Mutations in a nanobody against a lipocalin-like protein

The target was a lipocalin-like domain-containing protein from Tenacibaculum.

Target sequence: MKKLVLALFLGLLTFTVKAQEVETILTSGKWFIESIQEKGEEPELASNKTDEWLVFSKDGKVEENHFGDSKTFSWTYDKSKKMIKLSGDETIFHRVIEISESKLIIELVEDLENSDDNLMITYIK

Starting nanobody, numbered sequentially along the chain: QVQLQESGGGLVQPGGSLRLSCAASGFTFSKYRMSWVRQAPGEGREWVSSITHKNGRTYYADSVKGRFTIARDNVKNTLYLLMDSLKSDDTAVYYCARQKGEGIYLSWGQGTQVTVSS

The predicted pose of the binder on its target:
Amino acid sequence: MKKLVLALFLGLLTFTVKAQEVETILTSGKWFIESIQEKGEEPELASNKTDEWLVFSKDGKVEENHFGDSKTFSWTYDKSKKMIKLSGDETIFHRVIEISESKLIIELVEDLENSDDNLMITYIK
Amino acid sequence: QVQLQESGGGLVQPGGSLRLSCAASGFTFSKYRMSWVRQAPGEGREWVSSITHKNGRTYYADSVKGRFTIARDNVKNTLYLLMDSLKSDDTAVYYCARQKGEGIYLSWGQGTQVTVSS
Repeated sequence: MKKLVLALFLGLLTFTVKAQEVETILTSGKWFIESIQEKGEEPELASNKTDEWLVFSKDGKVEENHFGDSKTFSWTYDKSKKMIKLSGDETIFHRVIEISESKLIIELVEDLENSDDNLMITYIK
Repeated sequence: QVQLQESGGGLVQPGGSLRLSCAASGFTFSKYRMSWVRQAPGEGREWVSSITHKNGRTYYADSVKGRFTIARDNVKNTLYLLMDSLKSDDTAVYYCARQKGEGIYLSWGQGTQVTVSS
């Protein structure tokens, strides 16, 4: 009985750790814009990197700063879709393409059913 | 090369009017939401007005509503800000900004100075 319960508990911990890894990295610091890329176009370096940033907090809040104008959203992460949902006055979706301790690449999703105009955004820490 | 070049700033008395222009090049202007943002001396940056690309809807900060008019010309790739009834609090550098989505600013012009002083 103890061995079976321990095996199930370890299995649950393994799944929990994988979900926590993405959220842990997201909340590990301030993310500054590096570049943008439209589908089918060349990448473009961001022009005002120090004033375009995101801070995800473990309490479920994210602060977005755009050129000195800060807004706060609530955020959740859907692991199955690799999707960050930001909720506030409006709902915004960021699909996670790549995440590491120093780099975050998202696809800004304007239309869940049509990705033709979606923008790839690279953030660095 | 993406370029946004503002013009039309200057010195004007309170109650006066100015028209700002922003010439855009190096990207498909008609695909982007465009905005005016200003920065007064010693202050943070303040969003002023936006115009969408899809249907041309306009949005204004409360501080300028009824006095300022944003417009775009997708043939000439030019953004405009018509400023009426100017007040000393409108003194700032005005920036043209390119946006994608609802809040992400992608590129900025170098700005044009507007000074409202008697």

All structures and effects on binding described here were computed, and none was measured.

The first variant had leucine in place of both Arg98 and Gly103 in the binder's CDR3 loop. Arg98 had formed a salt bridge with target Glu44, and the Gly103 backbone a hydrogen bond with target His66. Next to the starting sequence, the variant was predicted to bind worse, so the start remained the working design. No reliable pose emerged, but removing a positive charge beside an acidic residue was a plausible cost.

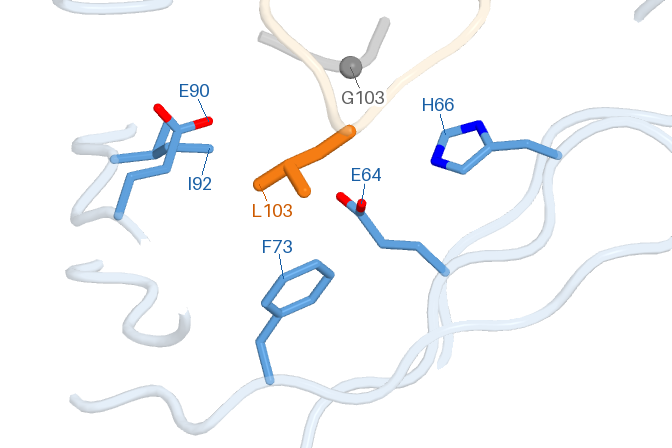
Leucine in place of Gly103 near target His66, Phe73 and Ile92, with the old residue gray, the new one orange and target residues blue. Dashes in these pictures mark polar contacts in a single prediction; the text follows the consensus of the predictions, so the two can differ.

The next variant had phenylalanine in place of Tyr32, a CDR1 residue that hydrogen-bonded to and lay against target Glu38, and aspartate in place of Gly103, the partner of target His66. It was predicted to bind about as well and was not kept. Phe32 touched target Glu38 and Leu119, while binder Thr28 took up hydrogen bonding to that glutamate. Asp103 kept the backbone bond and paired with target Lys71, but repulsion from target Glu90 may have offset the gain.

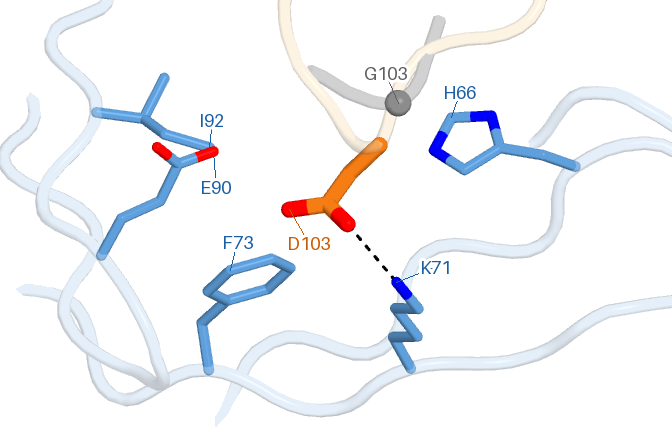
Aspartate in place of Gly103, with target His66, Lys71 and Glu90.

Histidine in place of Lys100 came with asparagine in place of Gly101. Lys100 had engaged the target through a salt bridge to Glu110, a hydrogen bond to the Asp117 backbone and contact with Leu119; Gly101 only grazed the surface. No effect on affinity was expected, and the working design stood. His100 lost the polar contacts but rested on target Leu108 and Leu119, perhaps in compensation. Asn101 remained peripheral.

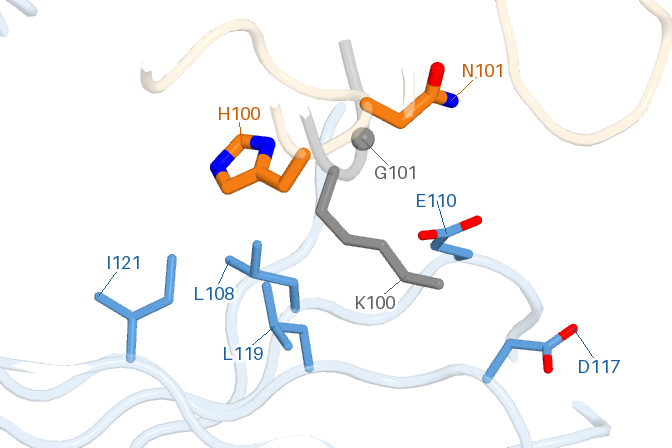
Histidine and asparagine in place of Lys100 and Gly101, with target Leu108, Glu110 and Leu119.

Leucine in place of Arg98, the partner of target Glu44, was then paired with asparagine in place of Glu102, which lay near the like charge of target Glu90. Weaker binding was computed, and the pair was dropped. The pose was uncertain. Both variants with Leu98 had fared worse, suggesting that the arginine mattered, although neither isolated it.

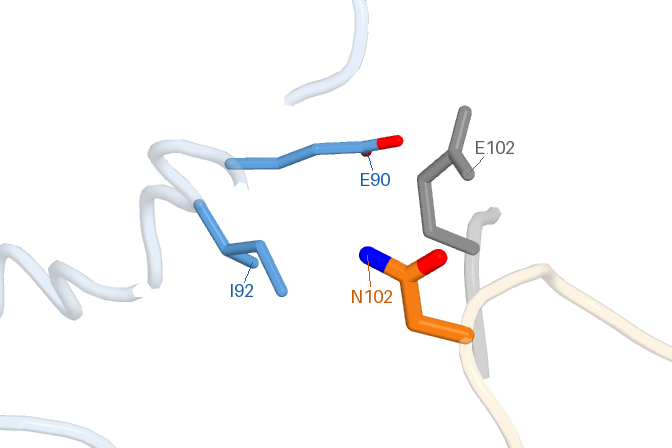
Asparagine in place of Glu102, overlaid on the earlier pose beside target Glu90 and Ile92.

Another variant carried asparagine in place of Gly103 and phenylalanine in place of Tyr105, both of which had contacted target His66. This sequence was modelled as binding with unchanged tightness and was not adopted. It could not be placed with confidence, so no contacts explained the result.

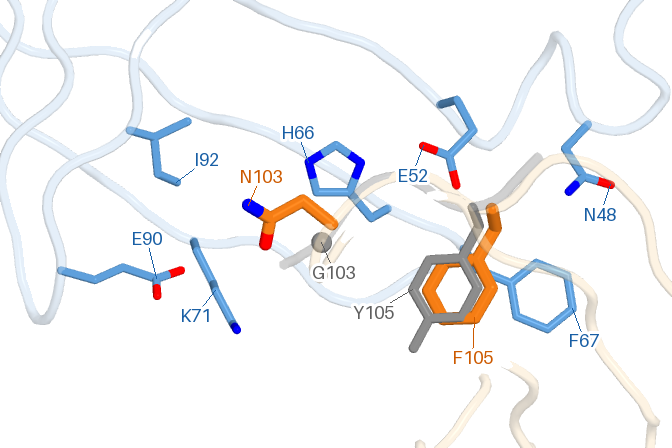
Asparagine and phenylalanine in place of Gly103 and Tyr105, with target His66 and Phe67.

Alanine in place of Tyr32 was combined with threonine in place of Ile104. The tyrosine had met target Glu38, and the isoleucine target His66 and Leu108. The predicted effect was unfavorable, and neither mutation was kept. No dependable structure resulted, though shrinking either side chain could have sacrificed packing.

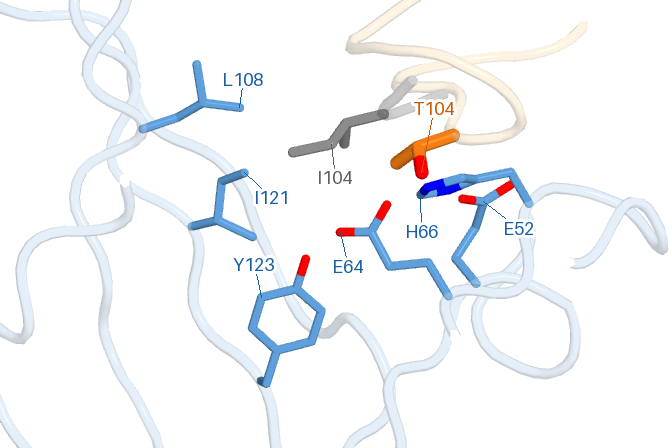
Threonine in place of Ile104, overlaid on the earlier pose near target His66, Leu108 and Ile121.

Asparagine in place of Gly103 returned with aspartate in place of Tyr105, again altering neighbors of target His66. Compared with the working design, this variant was predicted to bind worse and was set aside. Its pose was unresolved, but it differed from the earlier Asn103 variant only at position 105. An aromatic ring therefore seemed to suit that site better than a small acid.

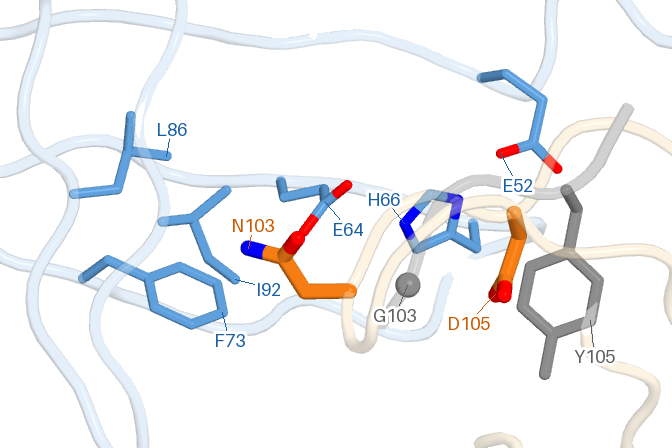
Asparagine and aspartate in place of Gly103 and Tyr105, with target Glu52, Glu64 and His66.

In CDR1, methionine in place of Lys31 accompanied asparagine in place of Tyr32. Lys31 had only brushed target Glu38 and Asp117, whereas Tyr32 leaned on the former. The variant was expected to bind worse and was discarded. Without a trustworthy pose, the cause remained open.

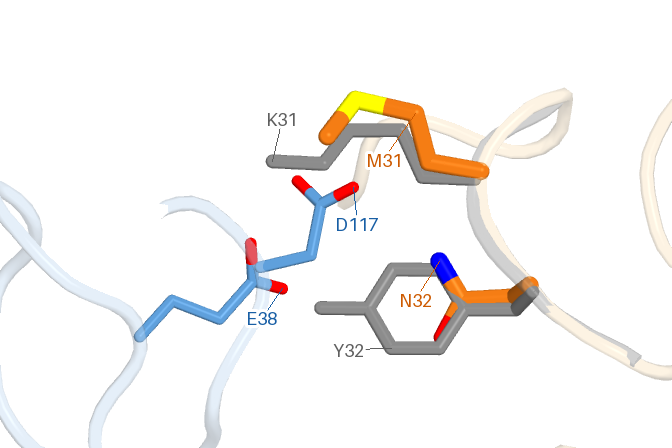
Methionine and asparagine in place of Lys31 and Tyr32, overlaid on the earlier pose near target Glu38 and Asp117.

Glutamate in place of Tyr32 and serine in place of Gly103 changed partners of target Glu38 and His66, respectively. The predicted effect on affinity was negligible, and the working design stayed. Glu32 faced like charges at target Glu38 and Glu44, while Ser103 lay against target His66. Binder Lys100 left target Leu119 for contact with Ile36 and a salt bridge with Glu38, possibly balancing the repulsion. A ring at position 32 thus appeared dispensable.

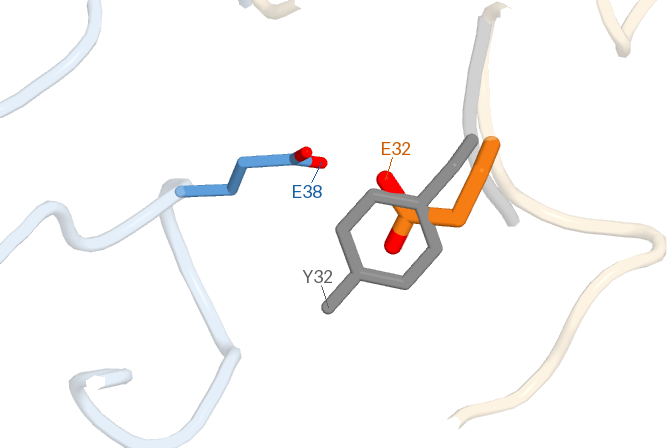
Glutamate in place of Tyr32 near target Glu38, with the old binder overlaid on the new pose.

Phenylalanine in place of Tyr105 was next joined by glycine in place of Leu106. The old residues had rested on target His66 and Ile36, respectively. Essentially unaltered binding was computed, and the variant was not retained. The binder shifted, and Phe105 met target Ile33, Ser35, Ile36 and Ala46, perhaps replacing the nonpolar contact that Gly106 could not supply.

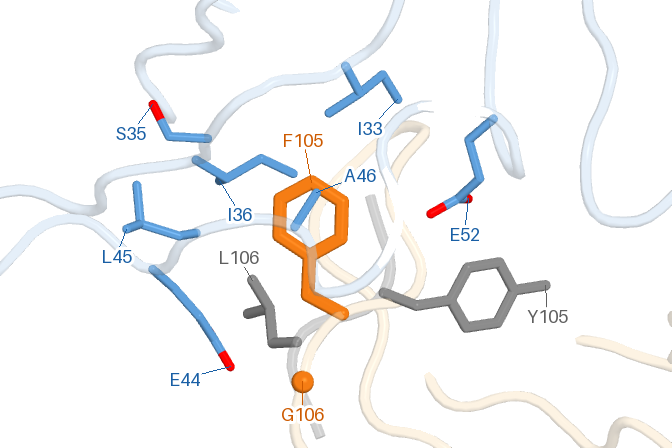
Phenylalanine and glycine in place of Tyr105 and Leu106 near target Ile33 and Ile36, with the old binder overlaid on the new pose.

Phenylalanine in place of Tyr105, the neighbor of target His66, was also tried with arginine in place of Ser107, which had scarcely reached target Ser47. This sequence was predicted to bind more tightly and became the working design. In a shifted pose, Phe105 lay against target His66 and Phe67, and Arg107 formed salt bridges with target Glu38 and Glu44. Binder Tyr32 lost its packing on the first glutamate, and Arg98 its bridge to the second. Framework Trp47 gained a backbone hydrogen bond with target Phe67 and contact with Asp69. Charge pairing, the new seating or both may have helped.

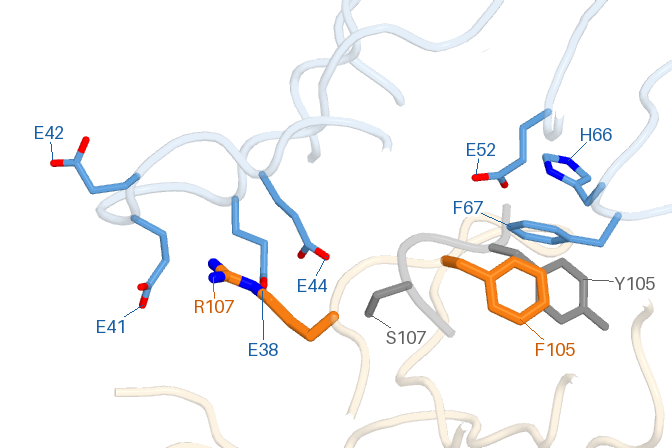
Phenylalanine and arginine in place of Tyr105 and Ser107, with target Glu38, Glu44, His66 and Phe67.

On this background came arginine in place of Lys100 and serine in place of Gly101. Lys100 had lain along target Glu110, Asp117 and Leu119, bonding to the aspartate's backbone, while the Gly101 backbone bonded to target Glu110. The computed effect was strongly unfavorable, and both were rejected. No convincing pose was found; the larger residues may have fitted this stretch poorly.

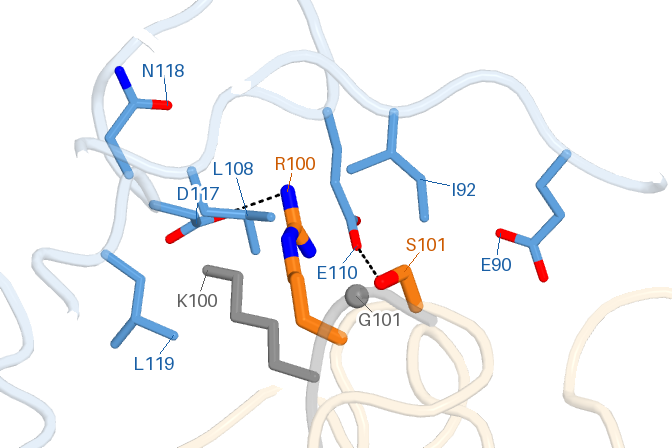
Arginine and serine in place of Lys100 and Gly101, with target Glu110, Asp117 and Leu119.

Tyrosine in place of Glu102 was combined with serine in place of Arg107, a reversion. Glu102 had been lying against target Phe73 and Ile92, and Arg107 bridging target Glu38 and Glu44. Next to the working design, the variant was predicted to bind far better, and it took over that role. Tyr102 nestled against target Phe73, Glu90 and Ile92 and hydrogen-bonded to the target backbone at Gly88 and Glu90. Binder Tyr59 and Ile104 also gained packing, while Ser107 made no lasting contact. A ring probably suited this largely nonpolar patch better than a carboxylate, though the mutations were not tested separately.

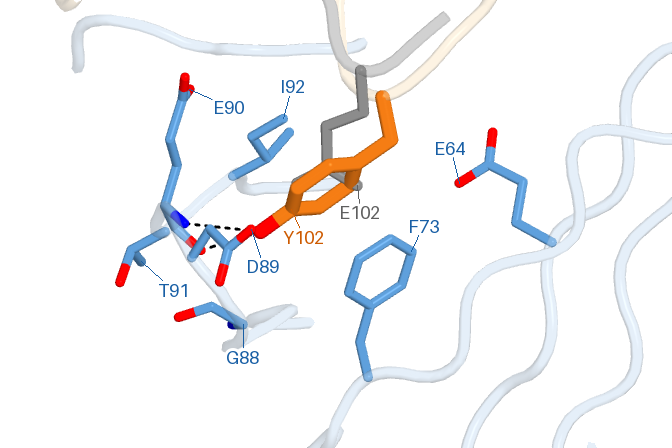
Tyrosine in place of Glu102, with target Phe73, Gly88, Glu90 and Ile92.

The following variant had arginine in place of Lys31, by then paired with target Asp117, and glutamine in place of Ile104, which sat among target Ile36, His66, Leu119 and Ile121. It was predicted to bind far worse and was dropped. Arg31 preserved the salt bridge. Gln104 hydrogen-bonded to target Glu64 and touched His66, Leu108 and Ile121, but no longer Ile36 or Leu119. A polar amide in hydrophobic surroundings was the likelier cause.

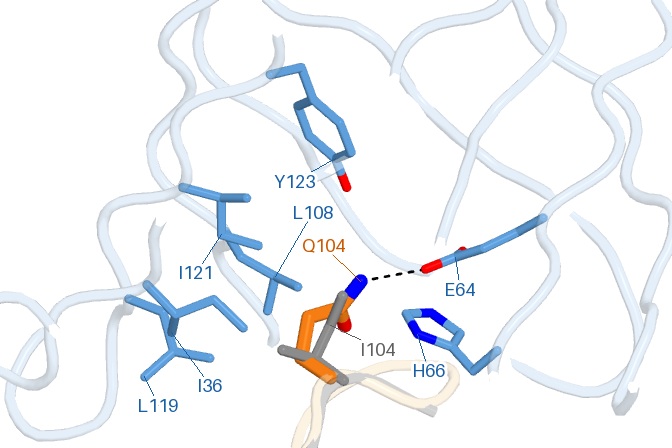
Glutamine in place of Ile104, with target Ile36, Glu64, Leu119 and Ile121.

Leucine in place of Tyr102 came with tryptophan in place of Leu106. Tyr102 had occupied the target's Phe73, Glu90 and Ile92 patch, and Leu106 had touched target Glu38 and Leu119. The expected effect on affinity was severely detrimental, so the working design stood. Leu102 turned toward target Leu54, Glu64, Phe73 and Leu86 without the tyrosine's hydrogen bonds, and Trp106 met target Ile36 and Leu119. Binder Trp47 lost its backbone bond, and Arg57 and Tyr59 also lost contacts, suggesting a wider disturbance from either mutation.

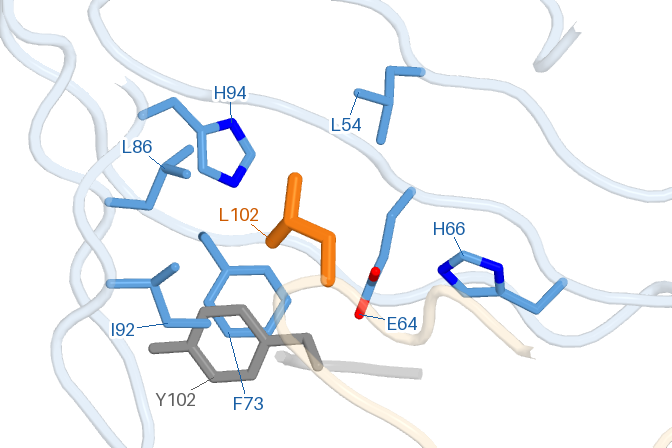
Leucine in place of Tyr102, with target Leu54, Glu64, Phe73 and Leu86.

Glutamate in place of Gly101 was paired with proline in place of Ile104. The glycine backbone had bonded to target Glu110, and the isoleucine had touched target Ile36, His66, Leu119 and Ile121. Much tighter binding was computed, and both mutations were kept. Pro104 fitted against target Ile33, Ile36, Leu119 and Ile121, whereas Glu101 hardly reached target Glu110. The binder's Phe105 backbone gained a hydrogen bond to target Glu52, and Lys100 regained its bond to target Asp117, although binder Arg57 and Tyr59 lost contacts. Proline may have stiffened the loop while preserving nonpolar packing, but its contribution was not isolated.

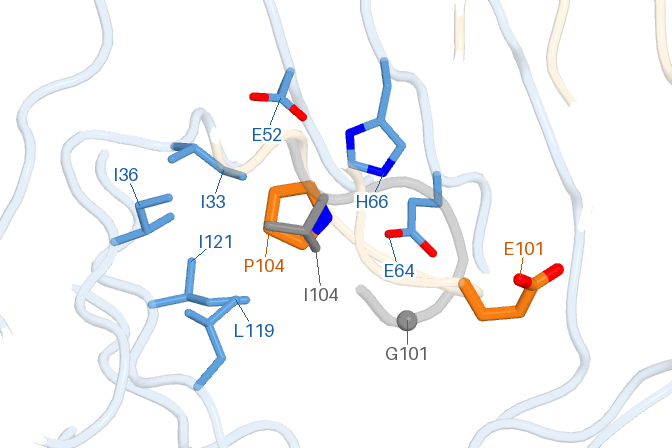
Glutamate and proline in place of Gly101 and Ile104, with target Ile33, Ile36, Leu119 and Ile121.

This variant was the best overall, with a confidently modelled interface and far better predicted binding than the start. It carried Glu101, Tyr102, Pro104 and Phe105.

Final sequence: QVQLQESGGGLVQPGGSLRLSCAASGFTFSKYRMSWVRQAPGEGREWVSSITHKNGRTYYADSVKGRFTIARDNVKNTLYLLMDSLKSDDTAVYYCARQKEYGPFLSWGQGTQVTVSS

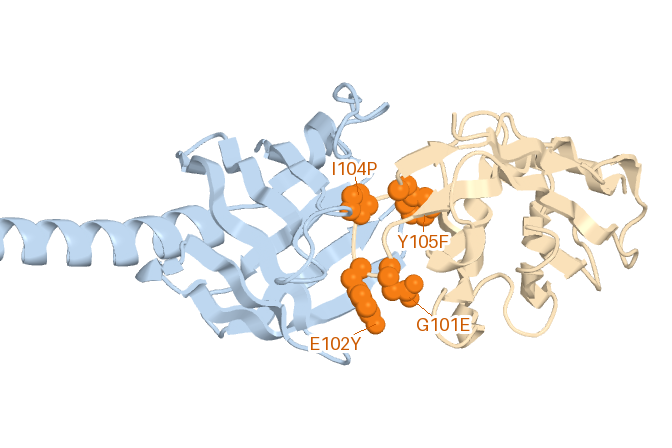
The final complex, with the target pale blue, the binder pale orange and side chains that differ from the start as orange spheres.

The predictions favored a binder whose CDR3 covered the target's nonpolar patches: tyrosine at 102 against target Phe73 and Ile92, a compact nonpolar residue such as proline at 104 among target Ile33, Ile36, Leu119 and Ile121, and an aromatic ring at 105 against target His66 and Phe67. Binder Gly103 supplied a backbone hydrogen bond and Leu106 added packing, while framework Arg45, Trp47 and Trp108 gathered around target Phe67. Basic side chains at binder positions 98 and 100 complemented target Glu38 and Glu110.

The predictions disfavored aspartate at binder position 105 and, with the caveat that mutations came in pairs, polar residues at 104 and leucine at 98. They also argued against combining Arg100 with Ser101, Leu102 with Trp106, or Met31 with Asn32. Added salt bridges were an unreliable guide on this acidic surface, where the largest predicted gains accompanied aromatic and nonpolar packing supported by backbone hydrogen bonds.